Biochemist: The target is a bacterial DUF302 domain-containing protein: MEAQGLKSLESRYSVHQTMDRLEELLRGKGIKIFARFDQAAEALAVGIAMPPMELLIFGDPKTGSPLMIKYPSLAIDLPLKALAWESEEKKVYLSFNSTDYFVGRHHVAGEPFKPVEGLLAQAVDEEPGPAQAKGR

The starting binder is an antibody Fv: VH: QITLKESGPTLVKPTQTLTLTCTVSGFSLTGYIINWIRQPPGKALEWLGVIMGNDHAVYNAAFMSRLTITKDNSKNQVVLTMNNMDPVDTATYYCARGSDHSSRFAFGYWGQGTLVTVSS VL: DIQMTQSPSSLSASVGDRVTITCKASQDISNRLAWYQQKPGKAPKLLIYDASNRFTGVPDRFSGSGYGTDFTFTISSLQPEDIATYFCQQYSLQPFTFGQGTKLEIK

This is the structural model for those sequences.
Amino acid sequence: MEAQGLKSLESRYSVHQTMDRLEELLRGKGIKIFARFDQAAEALAVGIAMPPMELLIFGDPKTGSPLMIKYPSLAIDLPLKALAWESEEKKVYLSFNSTDYFVGRHHVAGEPFKPVEGLLAQAVDEEPGPAQAKGR
Amino acid sequence: QITLKESGPTLVKPTQTLTLTCTVSGFSLTGYIINWIRQPPGKALEWLGVIMGNDHAVYNAAFMSRLTITKDNSKNQVVLTMNNMDPVDTATYYCARGSDHSSRFAFGYWGQGTLVTVSS
Amino acid sequence: DIQMTQSPSSLSASVGDRVTITCKASQDISNRLAWYQQKPGKAPKLLIYDASNRFTGVPDRFSGSGYGTDFTFTISSLQPEDIATYFCQQYSLQPFTFGQGTKLEIK
């Protein structure tokens, strides 16, 4: 059962690799990477060894700023975020806020983040897009 | 073929700084984290620390005042630096990698180890 | 720090015997326990992780069980090449800690 308003895709890659792939795809589209957090490293620093988990914060102010003007409350949920994490069954997921979440919480019209979902799907899949993603 | 190899001095005088290099091959340091563990002669293994993603190092509190772990992904190297060495620090030093991306602290792959002796 | 107490400290057995070694953690570590084999002058070799999973290439005669604080390592039929010291290790909380070892000899 997924959390309400959250969409998750199963990844064929490790948490770290999933985030490397997503970061490369986003940069290839000119999308800014604001931050990348290694949550498992933060937990270990205070003693707790948890499964791999990384959060990526990304966006495009050119697209996001008009939306925040129209829907001011949306700003609490931007920039966009994607979470790569490992389940107890050792399966890797990439999770992000769904269109239904934005519609239900902020009354956002349409699907302004639909193109980003395509990049998220590429990050978890072996089916690369026509443009090559370069690992770094 | 996954390999790790420790290199550096085998004899260090008390108060000197130890620098050891772990060189890896057969996997990418961007995808795996490297731990340092030591074994004093005839004694149990001691976990020293780990270098995590984004170069975030986590240290055993018993050593953290003297210990620095860094890495260079392009050189496939992880470097241990331990200041103010004492004869009680005489041990075989290992670098180690987890069994896979998920089992990161069950150490499936070890270097051969290097014995570091601290004496005048 | 979590203390790992192994029993026995040494053990002598015959080829073909069933060998059991125990490890007790000073607090709950769920299944975050590994078993290692170490021969003199060599690095440890991982045998078991997550309490019961055999690592790649480890023979079926090696097994582990347990959860929480009490863990058991078993060699179902001892072989001559199994002469070594065996250690448990917890990886629930850092610093990750190791047992003092059990020295296994053949009679």

Where do they meet?

Structural biologist: Around the target's helical Ala41, Leu44 and Ala45 and its loop from Gly47 to Pro52, with further contacts at Ser14, His16, Glu86 and Lys90. All structures and binding outcomes here are computed, not measured. Numbering is sequential along each chain, and binder residues carry VH or VL.

Biochemist: What does VH His101Thr do?

Structural biologist: This CDR-H3 histidine rests against target Ser14. The candidate ranks worse than the start. It has no reliable modelled pose, so the cause is unclear.

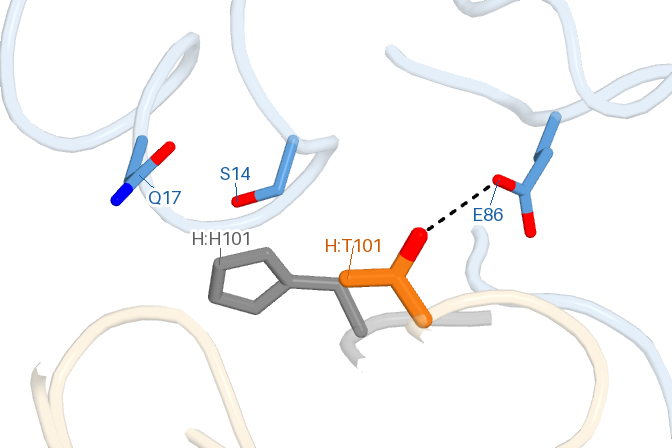
VH His101Thr near target Ser14, Gln17 and Glu86, with the old side chain gray, the new one orange and target residues blue. Dashes in these pictures mark polar contacts in a single prediction; the text follows the consensus of the predictions, so the two can differ.

Biochemist: And VH His101Pro?

Structural biologist: It replaces the same ring on target Ser14, and the calculation disfavors it. Proline cannot be placed confidently either, but both results suggest that histidine's size or polar ring is useful here.

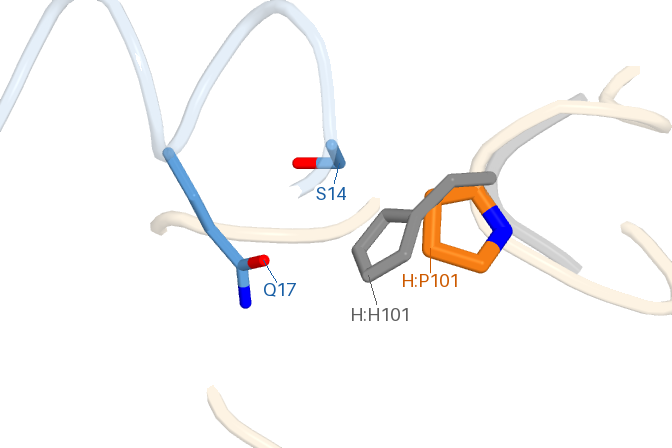
VH His101Pro beside target Ser14 and Gln17.

Biochemist: What about VH Gly53Tyr?

Structural biologist: The glycine, in CDR-H2, only grazes target Asp38. The mutation is predicted to stabilize the complex greatly, making this candidate the current lead. Tyrosine lies against target His16, probably filling space that glycine leaves empty. Elsewhere, VH His101 gains packing and a hydrogen bond with target Gln17, while VH Phe105 loses its contact with target Ala49.

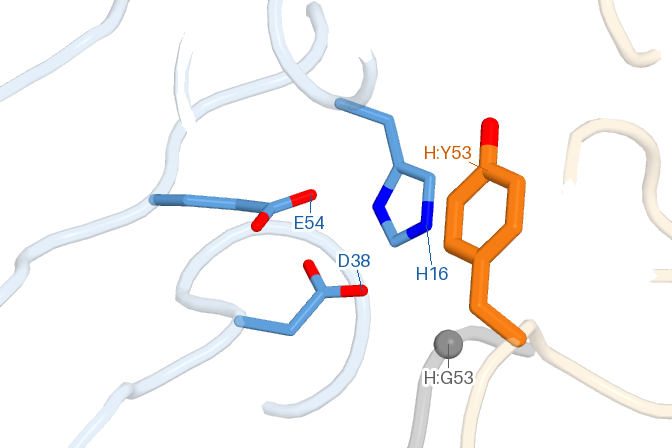
VH Gly53Tyr with target His16, Asp38 and Glu54.

Biochemist: How does VH Met52Leu + VH Tyr53Gly compare?

Structural biologist: The methionine touches target Ala41, and the tyrosine target His16. This candidate ranks far worse than the current lead, with no trustworthy pose. Removing the tyrosine ring plausibly contributes, but leucine's share cannot be separated.

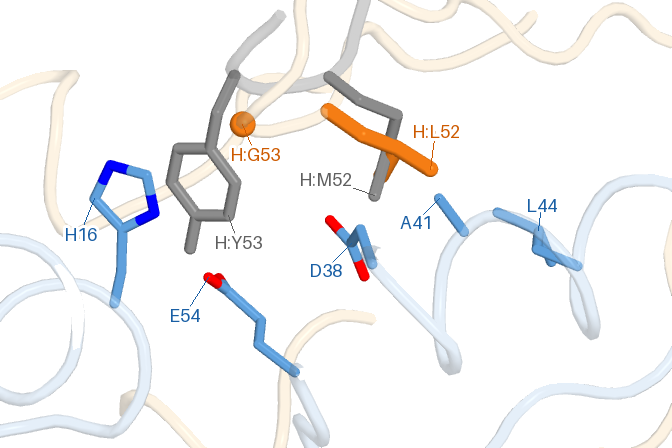
VH Met52Leu + VH Tyr53Gly near target His16, Asp38, Ala41 and Leu44.

Biochemist: What happens with VL Gln94Val?

Structural biologist: This CDR-L3 glutamine sits against target Leu44 and Gly47. Its side chain hydrogen-bonds to the leucine's backbone, and its backbone to the glycine's. The mutation is expected to reduce affinity. Valine keeps the packing and the bond between backbones, but its side chain has no donor, so the missing bond is the likely cost.

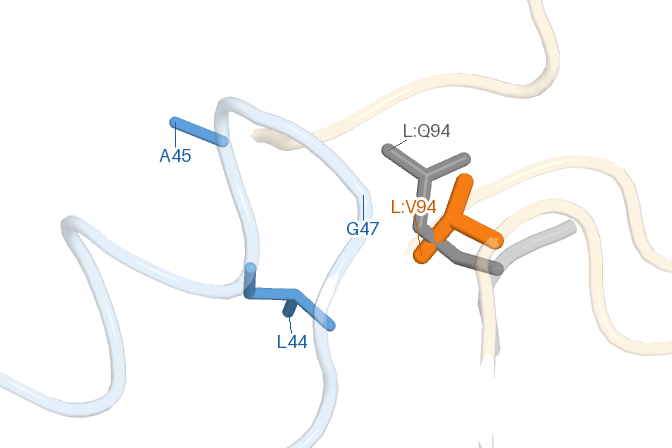
VL Gln94Val beside target Leu44, Ala45 and Gly47.

Biochemist: And VL Ser92Arg + VL Phe96Met, in the same loop?

Structural biologist: The serine shares a backbone hydrogen bond with target Ala49, and the phenylalanine covers target Leu44 and Ala49. The modelled interface deteriorates. Arginine preserves the backbone bond, whereas methionine only brushes those two residues. That points to lost hydrophobic packing, though neither mutation is isolated.

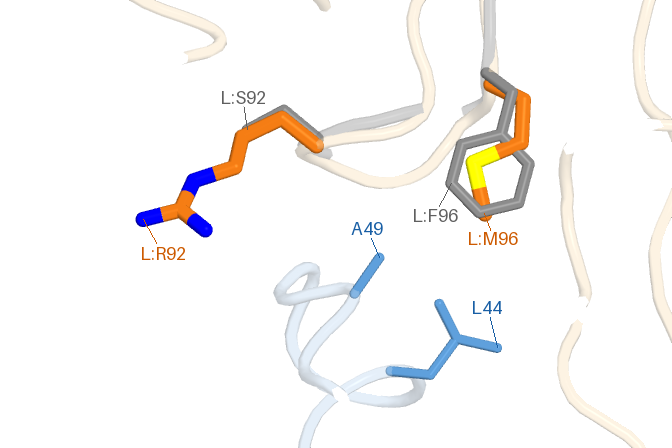
VL Ser92Arg + VL Phe96Met with target Leu44 and Ala49.

Biochemist: What about VH Ile33Tyr + VL Leu93Phe?

Structural biologist: The CDR-H1 isoleucine has no consistent target contact, while the CDR-L3 leucine meets target Ile48. The calculation favors the pair, and both join the current lead. Tyrosine just reaches target Asp38, and phenylalanine offers target Ile48 a broader face. VH Arg104 gains a hydrogen bond to the backbone of target Met50, and VH Phe105 regains target Ala49. A snugger fit may outweigh the new proximity of two positive charges, VL Arg32 and target Lys90, but neither mutation can take sole credit.

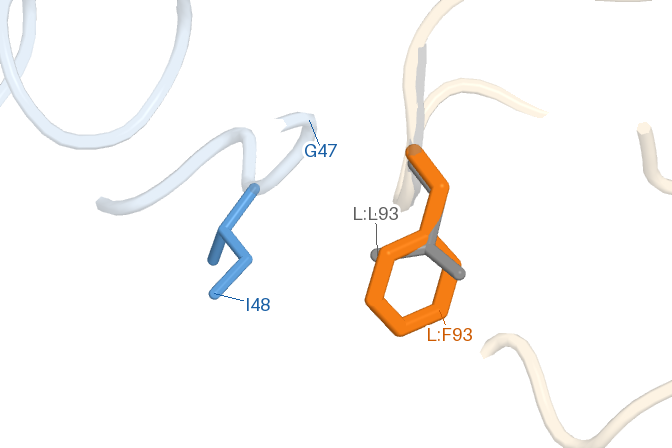
VL Leu93Phe beside target Gly47 and Ile48.

Biochemist: How does VH Tyr53His + VL Gln94Leu fare?

Structural biologist: The tyrosine contacts target His16, and the glutamine holds target Leu44 and Gly47. Together the mutations are predicted to destabilize the complex. Histidine keeps the packing and adds a hydrogen bond to target Asp38, but leucine lacks glutamine's side-chain bond. VH Arg104 also loses its bond to target Met50, and VL Phe96 its contact with target Leu44. These losses seem to outweigh the gain.

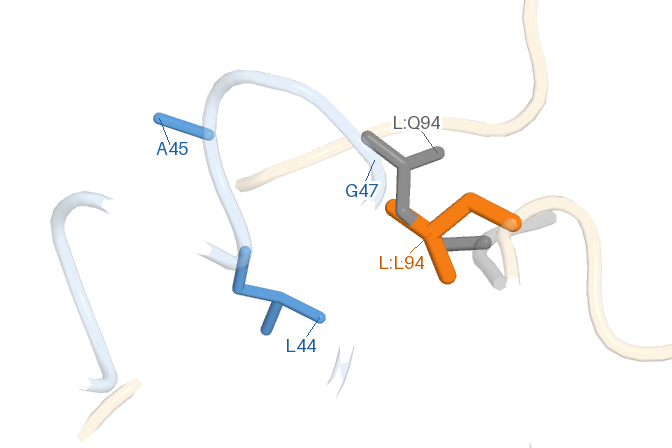
VL Gln94Leu with target Leu44, Ala45 and Gly47.

Biochemist: And VH Ser102Asn + VH Phe105Pro?

Structural biologist: In CDR-H3, the serine hydrogen-bonds to target Glu86, and the phenylalanine lies over target Leu44 and Ala49. This candidate is strongly disfavored by the calculation. No dependable pose emerges, so I can only suggest that proline removes aromatic packing and constrains the loop; asparagine may contribute too.

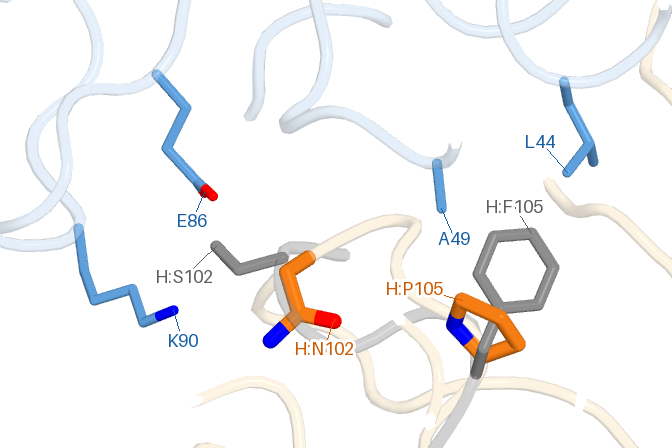
VH Ser102Asn + VH Phe105Pro near target Leu44, Ala49, Glu86 and Lys90.

Biochemist: What does VH Tyr33His + VL Gln94Ile do?

Structural biologist: The tyrosine skims target Asp38, and the glutamine engages target Leu44 and Gly47. Affinity is expected to fall sharply. Histidine finds no steady partner, and isoleucine retains only the contacts with target Gly47. Again VH Arg104 lets go of target Met50, and VL Phe96 of target Leu44. New contacts, VH Met52 with target Leu44 and VH Tyr53 with target Asp38, apparently cannot compensate. Either mutation could be responsible.

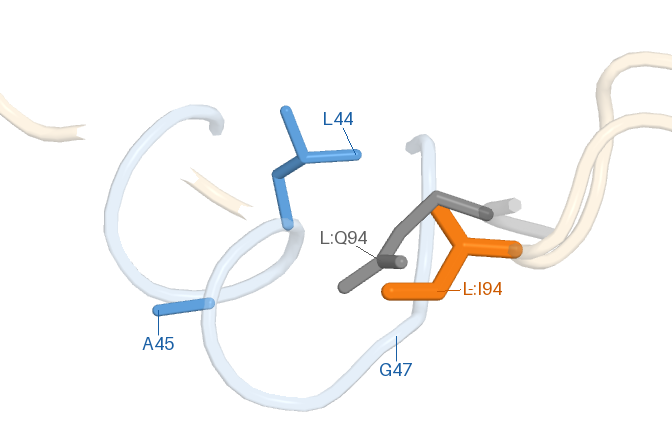
VL Gln94Ile beside target Leu44, Ala45 and Gly47.

Biochemist: What about VH His56Arg?

Structural biologist: This CDR-H2 histidine touches target Ala41 in the starting design but has no stable contact in the current lead. The modelled interface improves, and the mutation is carried forward. Arginine forms a salt bridge with target Glu42, probably because its long, positive side chain reaches an acid that histidine does not.

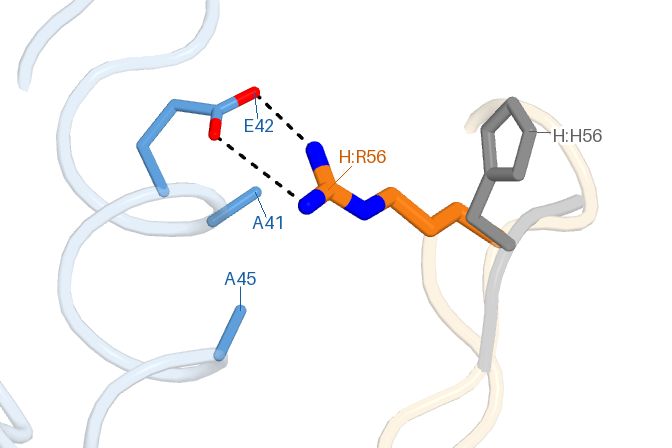
VH His56Arg with target Ala41, Glu42 and Ala45.

Biochemist: And VL Phe96Val?

Structural biologist: The ring sits on target Leu44 and Ala49. The candidate ranks worse than the current lead. Valine makes no lasting contact, and VL Phe93 loses its packing against target Ile48. As with methionine, the replacement seems unable to fill the ring's space.

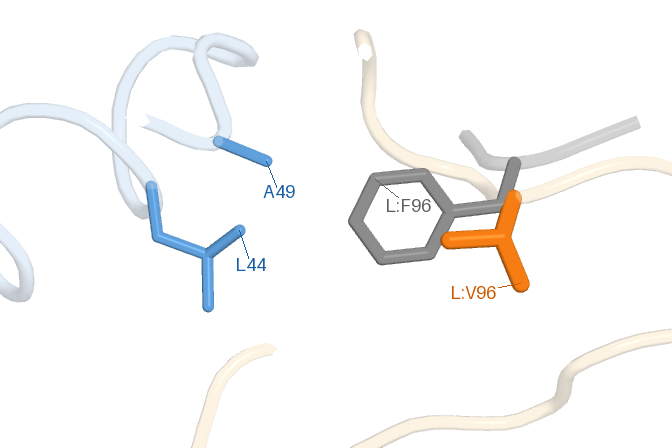
VL Phe96Val near target Leu44 and Ala49.

Biochemist: How about VH Tyr53Ser?

Structural biologist: The tyrosine leans on target His16. Replacing it is predicted to destabilize the complex. Serine hardly reaches that histidine, and a hydrogen bond between VH Ser103 and target Lys90 disappears. Like glycine, serine is probably too small.

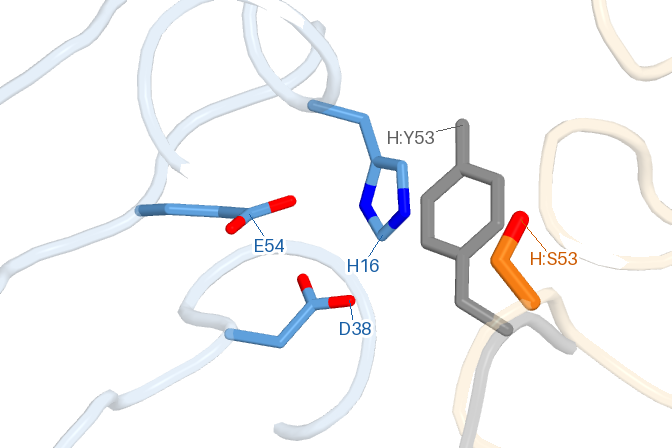
VH Tyr53Ser with target His16, Asp38 and Glu54.

Biochemist: What happens with VL Phe93Tyr + VL Gln94Val?

Structural biologist: The phenylalanine touches target Ile48, and the glutamine target Leu44 and Gly47. The ranking is essentially unchanged, so the current lead stays. Both replacements keep their packing, but glutamine's side-chain bond goes, as do the contacts of VH Val58 with target Ala45 and VH Ser103 with target Lys90. Valine alone is disfavored in an earlier lead, so tyrosine or the intervening mutations may compensate; the contacts do not show how.

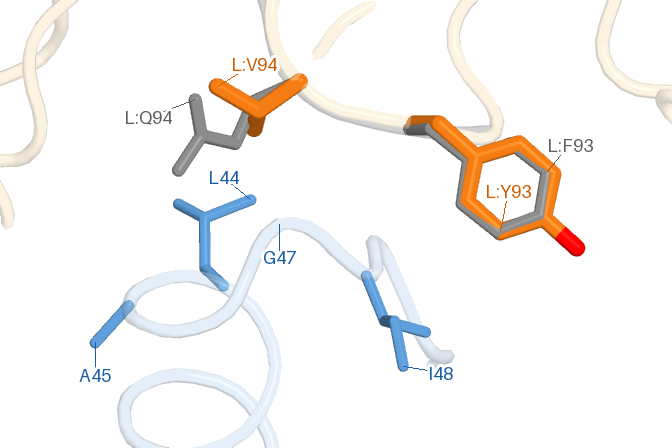
VL Phe93Tyr + VL Gln94Val beside target Leu44, Ala45, Gly47 and Ile48.

Biochemist: Which candidate ranks best overall?

Structural biologist: The one carrying VH Ile33Tyr + VH Gly53Tyr + VH His56Arg + VL Leu93Phe. It ranks far better than the start, and its interface is confidently predicted: VH: QITLKESGPTLVKPTQTLTLTCTVSGFSLTGYYINWIRQPPGKALEWLGVIMYNDRAVYNAAFMSRLTITKDNSKNQVVLTMNNMDPVDTATYYCARGSDHSSRFAFGYWGQGTLVTVSS VL: DIQMTQSPSSLSASVGDRVTITCKASQDISNRLAWYQQKPGKAPKLLIYDASNRFTGVPDRFSGSGYGTDFTFTISSLQPEDIATYFCQQYSFQPFTFGQGTKLEIK

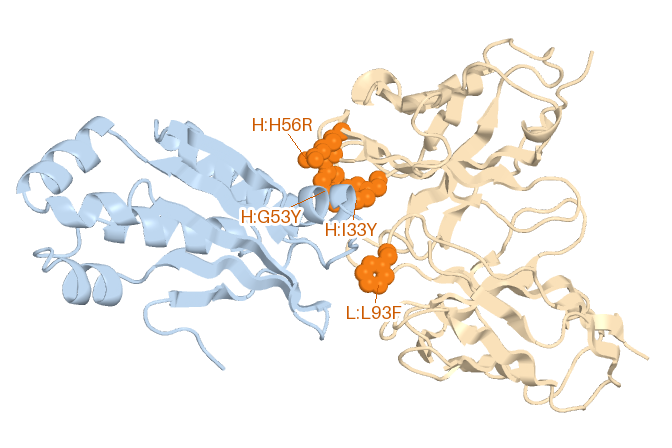
The whole final complex, with the target pale blue, the binder pale orange and side chains that differ from the start as orange spheres.

Biochemist: So what does this target want from a binder?

Structural biologist: The predictions favor aromatic packing: tyrosine at VH 53 against target His16, and phenylalanine at VL 96 over target Leu44 and Ala49. VH Phe105 on that same patch, VL Phe93 on target Ile48 and VH Tyr33 have support only from paired mutations.

Among polar residues, they favor arginine at VH 56 for target Glu42, histidine at VH 101 for target Ser14 and Gln17, and generally glutamine at VL 94 for the backbone of target Leu44. The best model also pairs VH Ser102 with target Glu86, and VL Asp50 with target Lys90. The calculations argue against small residues at VH 53, giving up the ring at VL 96, threonine or proline at VH 101 and, in most settings tried, a nonpolar side chain at VL 94.